The target is a NifB/NifX family molybdenum-iron cluster-binding protein.

Target sequence: MTRVCVPTAGPGGLEDAVGEHFGRVPTYTIFDSGTRKVEIVGNTSEHAGGSGLPADILSKLNINVLLCRGAGRRALDIFGNNGIEVCIGVDGTAGEAIYAWKAGTLSSASNADACQQHAFHDHTKDET

Starting nanobody, numbered sequentially along the chain: QVQLQESGGGLVQPGGSLRLSCAASGSISSIDAMGWYRQPPGKQREWVATIFKTRPIKYADSVKGRFAISRDNAKNTVYLQMNDLKPEDTAVYYCNAFWNGEDSWGQGTQVTVSS

In silico complex, binder last:
Amino acid sequence: MTRVCVPTAGPGGLEDAVGEHFGRVPTYTIFDSGTRKVEIVGNTSEHAGGSGLPADILSKLNINVLLCRGAGRRALDIFGNNGIEVCIGVDGTAGEAIYAWKAGTLSSASNADACQQHAFHDHTKDET
Amino acid sequence: QVQLQESGGGLVQPGGSLRLSCAASGSISSIDAMGWYRQPPGKQREWVATIFKTRPIKYADSVKGRFAISRDNAKNTVYLQMNDLKPEDTAVYYCNAFWNGEDSWGQGTQVTVSS
């Protein structure tokens, strides 16, 4: 099971747009690839009227993958230290971004390999 | 839940062409993404092409320049035009749609490229 997070520009959900900056969004939309459940979490960071760096807050949400337009070196260090894979080159809606990740068409921010090339192996057996 | 039905598979010689169709049970204009995957004999399913609601079309490197995905919203159908077919393109081809957090898969259509 993989918890996939998309920073969303509005109220959240799969139809919402991917935000321009991962830390400057009102919501995070989290998709569980095993249960297919969608959760919407408010951004409680200093960029959304709260406190703390967005990367630190995201690292505490039990996510495995972040799909975003980009991230700076400091944020990537925080995510890497917390075992969060960051996939970049993401746009469109959250649903489109998640599908691009499932298809293995996104680039990893931290290495040259494609992001989550094994998305089909999140299913332990073929469901029809 | 969206139901998908593939058609258009068959036996073709190397260098030949086929067009696969994937008919959906409802409007495809609101579906986040639809795509084609294939499972070669004795191998795992692999991604071929994706058509998105708003993002650019994407292709696997092995099919770029030979395959073209398209859609007809009025017919609720996605197509895969396959040109310059090679024996390694032999596989069962599956249509997939992702909508509202759910994957839907067709039953598959066999494509065999053999001389």

Every structure and change in binding described here comes from computation, not from measurement.

## Design 1: Asp32, Phe98, Asp103

The first mutations are Asp32→Met, Phe98→Lys and Asp103→Asn. In the starting nanobody, Asp32 touches target Gly95, Phe98 nestles among target Phe31, Gly95, Ile98, Tyr99 and Lys102, and Asp103 forms a salt bridge with that lysine.

Together they are expected to reduce affinity sharply, and no reliable binding pose emerges. Putting a charge in a greasy patch while removing a salt bridge is a plausible cause.

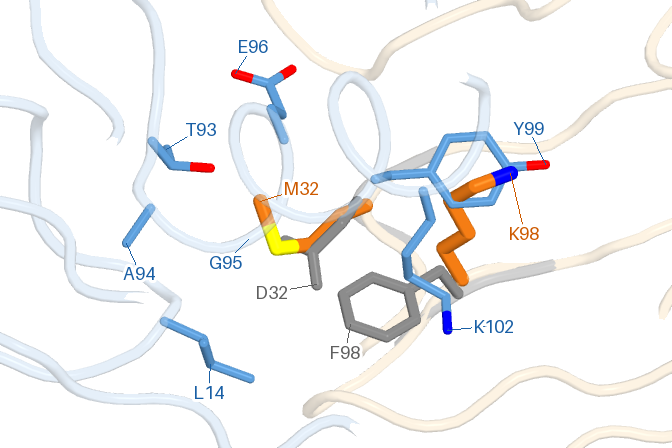
Phe98→Lys and Asp32→Met near target Gly95, Tyr99 and Lys102, with old side chains gray, new ones orange and target residues blue. These views use one predicted model apiece and draw its polar contacts as dashes; the text follows the consensus of the predictions, so the two can differ.

## Design 2: Ala33, Phe52

Ala33→Ile and Phe52→Met alter residues resting on a target helix, the first at Tyr99 and the second at Glu96 and Ala100. The pair is expected to reduce affinity greatly, leaving the pose uncertain. Isoleucine may crowd the helix, or methionine may be a poor substitute for a flat ring.

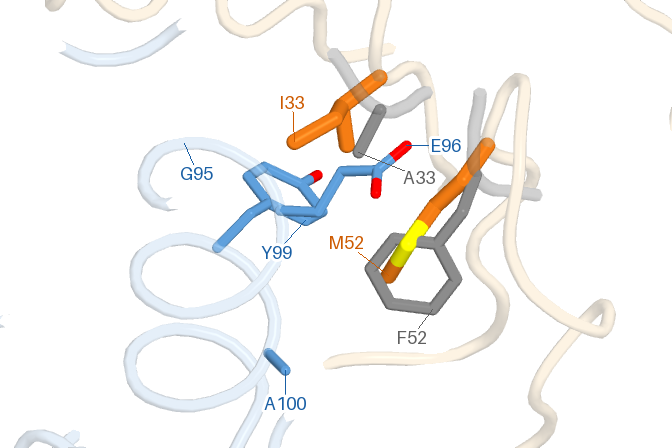
Phe52→Met and Ala33→Ile beside target Glu96, Tyr99 and Ala100.

## Design 3: Asn100, Asp103

Asn100→Thr changes a residue that grazes target Leu14, while Asp103→Tyr replaces the partner of target Lys102. A large reduction in affinity is expected. There is no dependable complex to inspect, but losing the negative charge is again a suspect.

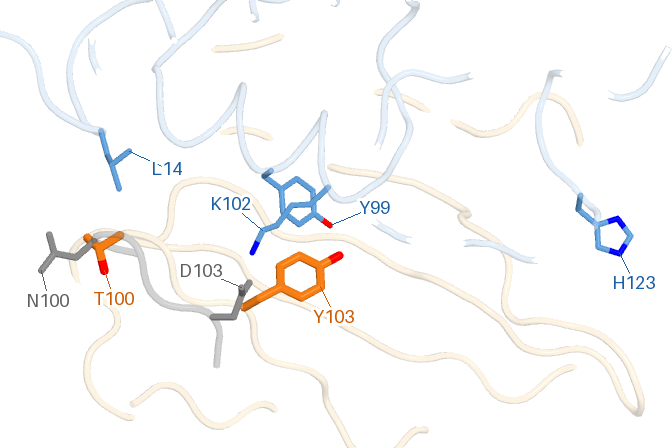
Asp103→Tyr and Asn100→Thr with target Leu14 and Lys102.

## Design 4: Thr50, Gly101

Next come Thr50→Asn and Gly101→Asn. Thr50 lies against target Tyr99, and Gly101 skims target Leu14, Phe31 and Arg36. These mutations are expected to reduce affinity severely, with no convincing pose. Polar amides may be ill suited to these aromatic neighbors.

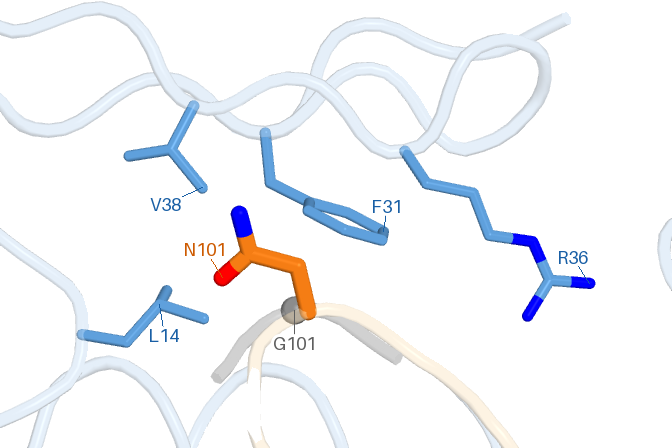
Gly101→Asn near target Leu14, Phe31 and Arg36.

## Design 5: Met34, Phe98, Gly101

This design combines Met34→Leu, Phe98→Trp and Gly101→Ala. Met34 brushes target Tyr99, Phe98 occupies the greasy patch, and Gly101 sits at its edge.

The combination is expected to enhance affinity and becomes the current lead. Trp98 stays in the patch and hydrogen bonds to the backbone of target Gly95, Ala101 meets target Phe31, and Leu34 makes no lasting contact. Fuller coverage of the patch may outweigh some packing lost elsewhere, though no single mutation can take the credit.

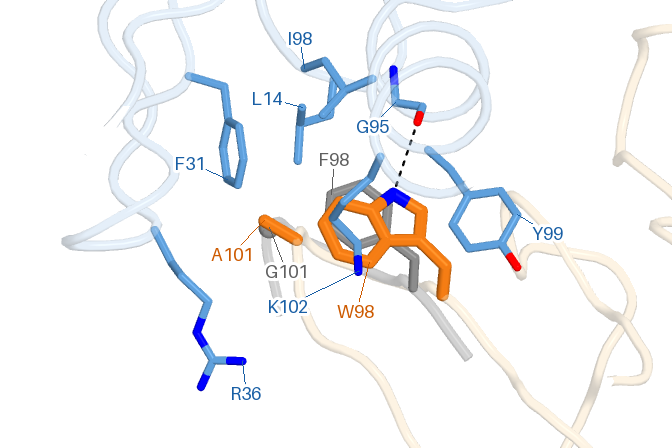
Phe98→Trp and Gly101→Ala among target Phe31, Gly95 and Tyr99.

## Design 6: Thr50, Phe52, Arg55, Asp103

Thr50→Phe and Phe52→Met change two residues touching target Tyr99. Arg55→Val and Asp103→Val replace the salt-bridge partners of target Asp91 and Lys102. The set is expected to reduce affinity drastically, and the nanobody cannot be placed reliably, perhaps because valine can sustain neither charge pair.

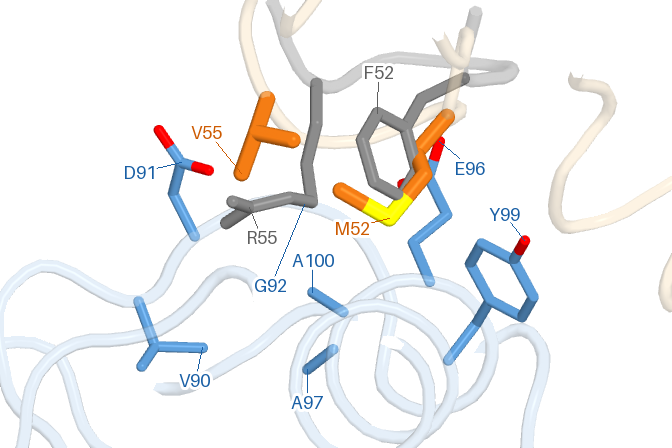
Arg55→Val and Phe52→Met near target Asp91, Glu96 and Ala100.

## Design 7: Asn100, Asp103

Asn100→Gly trims a side chain close to target Leu14, and Asp103→Glu lengthens the acid paired with target Lys102. Reduced affinity is expected. Both the glancing contact and the salt bridge survive, so the contacts do not explain the loss.

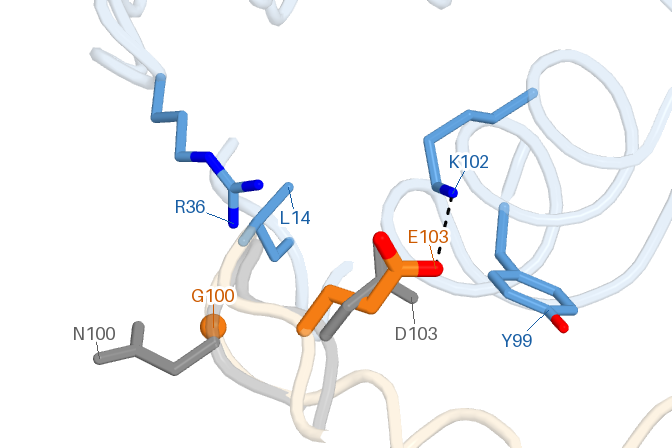
Asp103→Glu and Asn100→Gly with target Leu14, Arg36 and Lys102.

## Design 8: Ala33, Lys53, Thr54, Asp103

Here the mutations are Ala33→Gly, Lys53→Leu, Thr54→Pro and Asp103→Asn. Ala33 touches target Tyr99, Lys53 and Thr54 hydrogen bond to target Glu96, and Lys53 and Asp103 pair with target Glu15 and Lys102, respectively.

They are expected to reduce affinity steeply, with no trustworthy pose. Lost polar contacts probably matter: the charges are gone, and proline has neither a hydroxyl nor a backbone NH to donate.

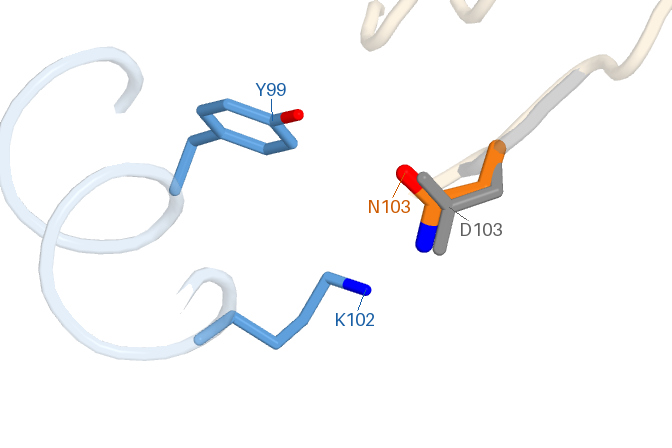
Asp103→Asn beside target Tyr99 and Lys102.

## Design 9: Asp32, Thr50, Lys58, Asn100

Asp32→His arrives with Thr50→Val, Lys58→Thr and Asn100→Gly. Asp32 touches target Gly95 and Glu96 and sits near the like-charged Glu15. Thr50 contacts target Tyr99, while Lys58 and Asn100 graze target Thr105 and Leu14.

This design is expected to enhance affinity, so all four mutations enter the current lead. His32 rests against target Leu14 and Gly95. Val50 still meets target Tyr99, which gains hydrogen bonds with the backbones of nanobody Gly35 and Asn96. Trp98 reaches target Leu14 but loses its hydrogen bond and its contact with target Lys102. Removing an acid from acidic surroundings may contribute to the gain.

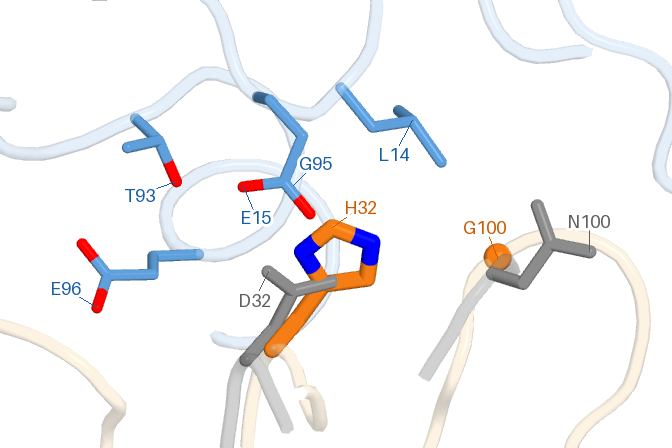
Asp32→His and Asn100→Gly near target Leu14, Glu15 and Gly95.

## Design 10: Ala33, Phe52

Ala33→Gly removes a methyl group from beside target Tyr99, and Phe52→Tyr adds a hydroxyl to the ring on target Glu96 and Ala100. Enhanced affinity is expected, and both mutations carry forward.

Tyr52 keeps the same partners, while Gly33 hardly reaches the target. Nanobody Trp98 regains target Lys102, and Glu102 takes over from Asp103 in pairing with target Arg36. The benefit may come from a subtle resettling of the interface.

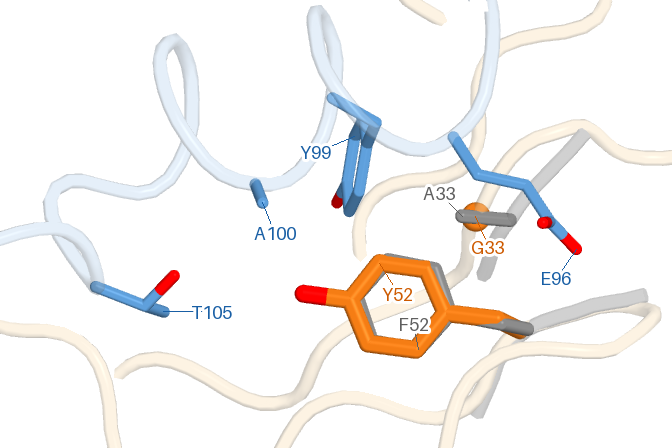
Phe52→Tyr and Ala33→Gly beside target Glu96, Tyr99 and Ala100.

## Design 11: Thr54, Asp103

Thr54→Ser and Asp103→Glu are conservative swaps at residues bonded to target Glu96 and Lys102. They are expected to reduce affinity. Ser54 keeps the hydrogen bonds, but Glu103 switches to target Arg36, and Trp98 loses target Leu14 and Gly95. The longer acid may disturb CDR3, the loop carrying Trp98.

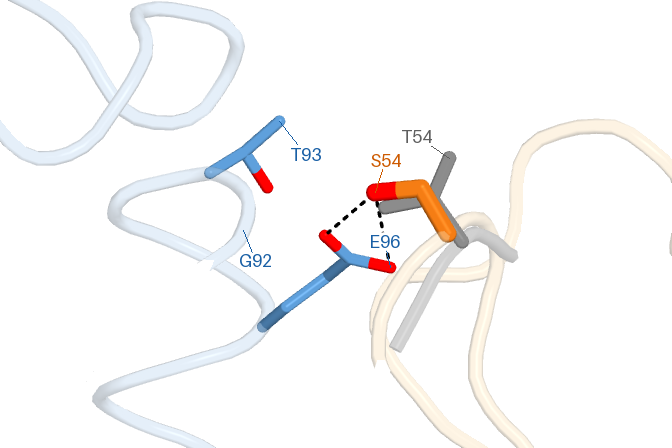
Thr54→Ser near target Gly92, Thr93 and Glu96.

## Design 12: Ser29, Tyr52, Thr54

Ser29→Ala, at a site with no stable contact, accompanies Tyr52→Asn and Thr54→Ser. Tyr52 covers target Glu96 and Ala100, and Thr54 bonds to that glutamate. The expected effect is reduced affinity. Asn52 no longer reaches Ala100, and nanobody Arg55 and Asn96 lose backbone hydrogen bonds, suggesting that the ring helps seat the nanobody.

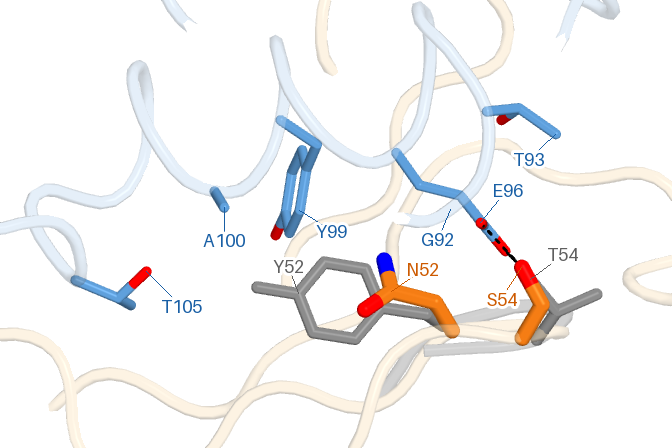
Thr54→Ser and Tyr52→Asn with target Glu96 and Ala100.

## Design 13: Thr54, Ile57, Asp103

Thr54→Ser and Asp103→Glu again alter the partners of target Glu96 and Lys102, now joined by Ile57→Thr at a site without lasting contact. The trio is expected to reduce affinity. Ser54 holds its bonds, while Glu103 turns to target Arg36 and nanobody Glu102 loses that partner. The neighboring acids may be competing.

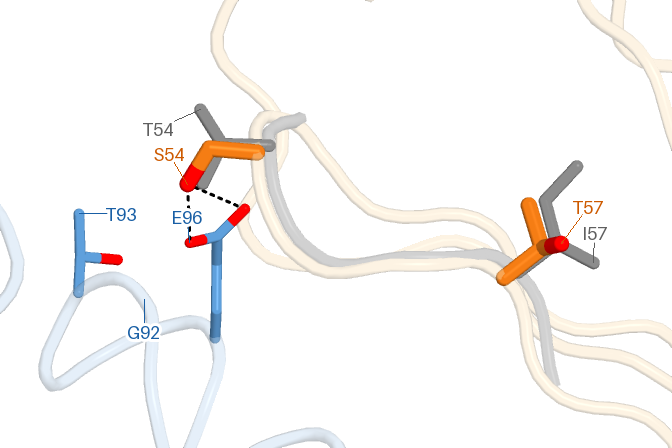
Thr54→Ser and Ile57→Thr with target Gly92, Thr93 and Glu96.

## Design 14: Gly33, Leu34, Val50, Trp98

Gly33→Ala, Leu34→Ile, Val50→Thr and Trp98→Phe all surround target Tyr99, which Gly33 and Leu34 graze and Val50 and Trp98 press against. Affinity is expected to stay about the same, and the current lead is kept.

Ala33 and Thr50 both contact Tyr99, and Phe98 covers the patch except for target Leu14. Unless opposing effects cancel, these positions tolerate similar side chains, and the earlier gains may owe more to other mutations.

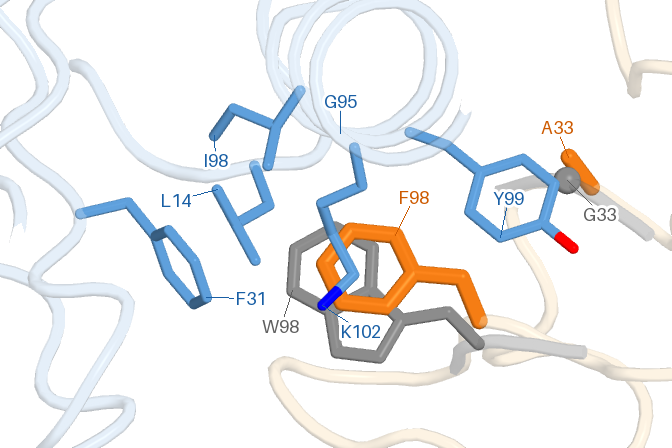
Trp98→Phe and Gly33→Ala among target Leu14, Phe31 and Tyr99.

## Design 15: Tyr52, Asp103

Tyr52→Asn removes the ring on target Glu96 and Ala100, while Asp103→Glu extends the partner of target Lys102. This pairing is expected to reduce affinity greatly. Asn52 loses Ala100, and Glu103 only brushes target Arg36 and Lys102, bridging to neither. Weakening two separate anchors probably compounds the cost.

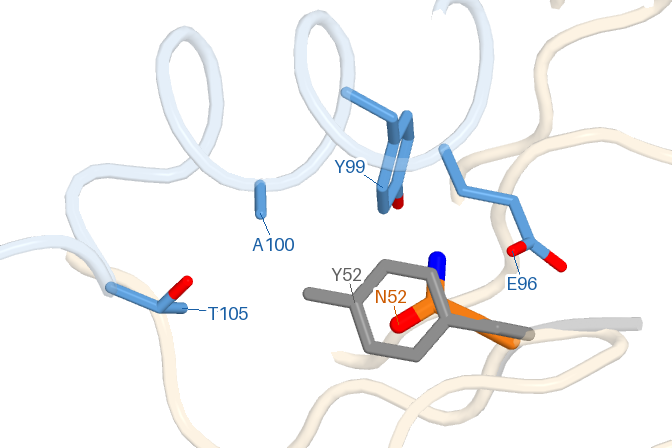
Tyr52→Asn beside target Glu96, Tyr99 and Ala100.

## Design 16: His32, Tyr52, Gly100

This design makes His32→Arg, Tyr52→Asn and Gly100→Lys. His32 touches target Leu14 and Gly95, Tyr52 lies on the helix, and Gly100 skims target Leu14 and Arg36. A steep reduction in affinity is expected, and the pose is unresolved. Beyond the missing ring, the long, positive side chains may crowd Leu14 or repel Arg36.

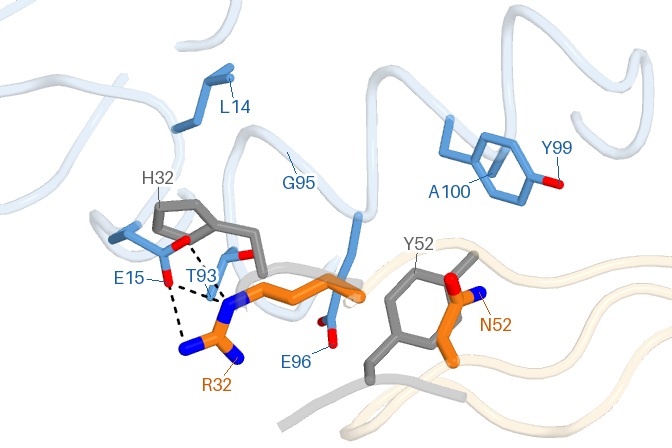
His32→Arg and Tyr52→Asn near target Leu14, Glu15 and Glu96.

## Design 17: Gly35, Glu102

Gly35→Ile adds bulk where the backbone bonds to target Tyr99, and Glu102→Asp shortens the acid paired with target Arg36. They are expected to reduce affinity sharply.

Both interactions persist, and Ile35 even adds packing against target Tyr99 and Ala103. However, nanobody Tyr37 and Trp47 lose their hydrogen bonds to target Tyr99 and Gly104, so isoleucine may be wedging the framework away.

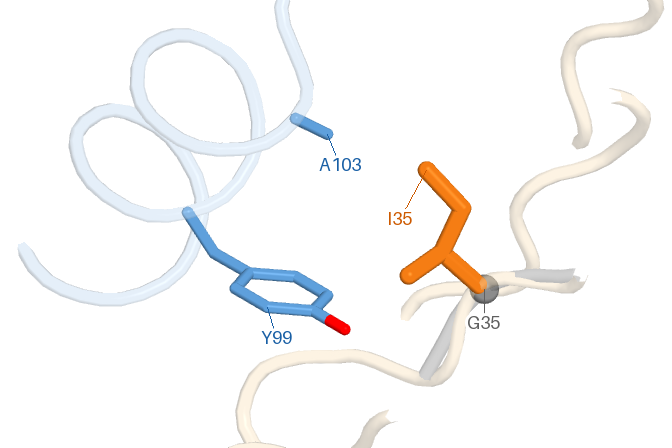
Gly35→Ile beside target Tyr99 and Ala103.

## What the predictions favor

Design 10 is the best overall and is expected to bind far more tightly than the starting nanobody. It carries Asp32→His, Ala33→Gly, Met34→Leu, Thr50→Val, Phe52→Tyr, Lys58→Thr, Phe98→Trp, Asn100→Gly and Gly101→Ala.

Final sequence: QVQLQESGGGLVQPGGSLRLSCAASGSISSIHGLGWYRQPPGKQREWVAVIYKTRPITYADSVKGRFAISRDNAKNTVYLQMNDLKPEDTAVYYCNAWWGAEDSWGQGTQVTVSS

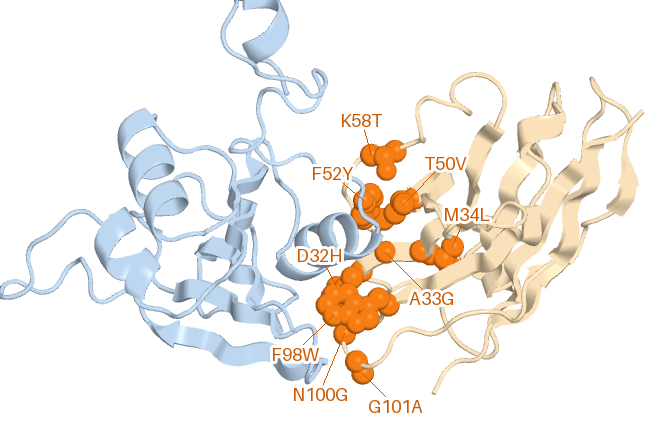
The final complex, with the target pale blue, the nanobody pale orange and side chains that differ from the start as orange spheres.

The modelled interface centers on the target helix bearing Glu96, Tyr99 and Lys102. Around Tyr99, the predictions favor compact nanobody residues: glycine or alanine at 33, glycine at 35, and valine or threonine at 50, with Tyr37 and Asn96 supplying hydrogen bonds. They also favor aromatic rings at 52 and 98, with alanine at 101 beside the greasy patch and histidine at 32 near the target's acids.

Around this core, the favored nanobody matches the target's charges: Lys53 with Glu15, Arg55 with Asp91, Glu102 with Arg36, and Asp103 with Lys102. Its backbone from 53 to 55 and the Thr54 hydroxyl hold target Glu96.

The predictions argue against bulk at 35, charge at 98, losing the ring at 52, and replacing Thr54 or Asp103, even with close relatives. Because every design changes several residues, these preferences are inferred from combinations rather than isolated one at a time.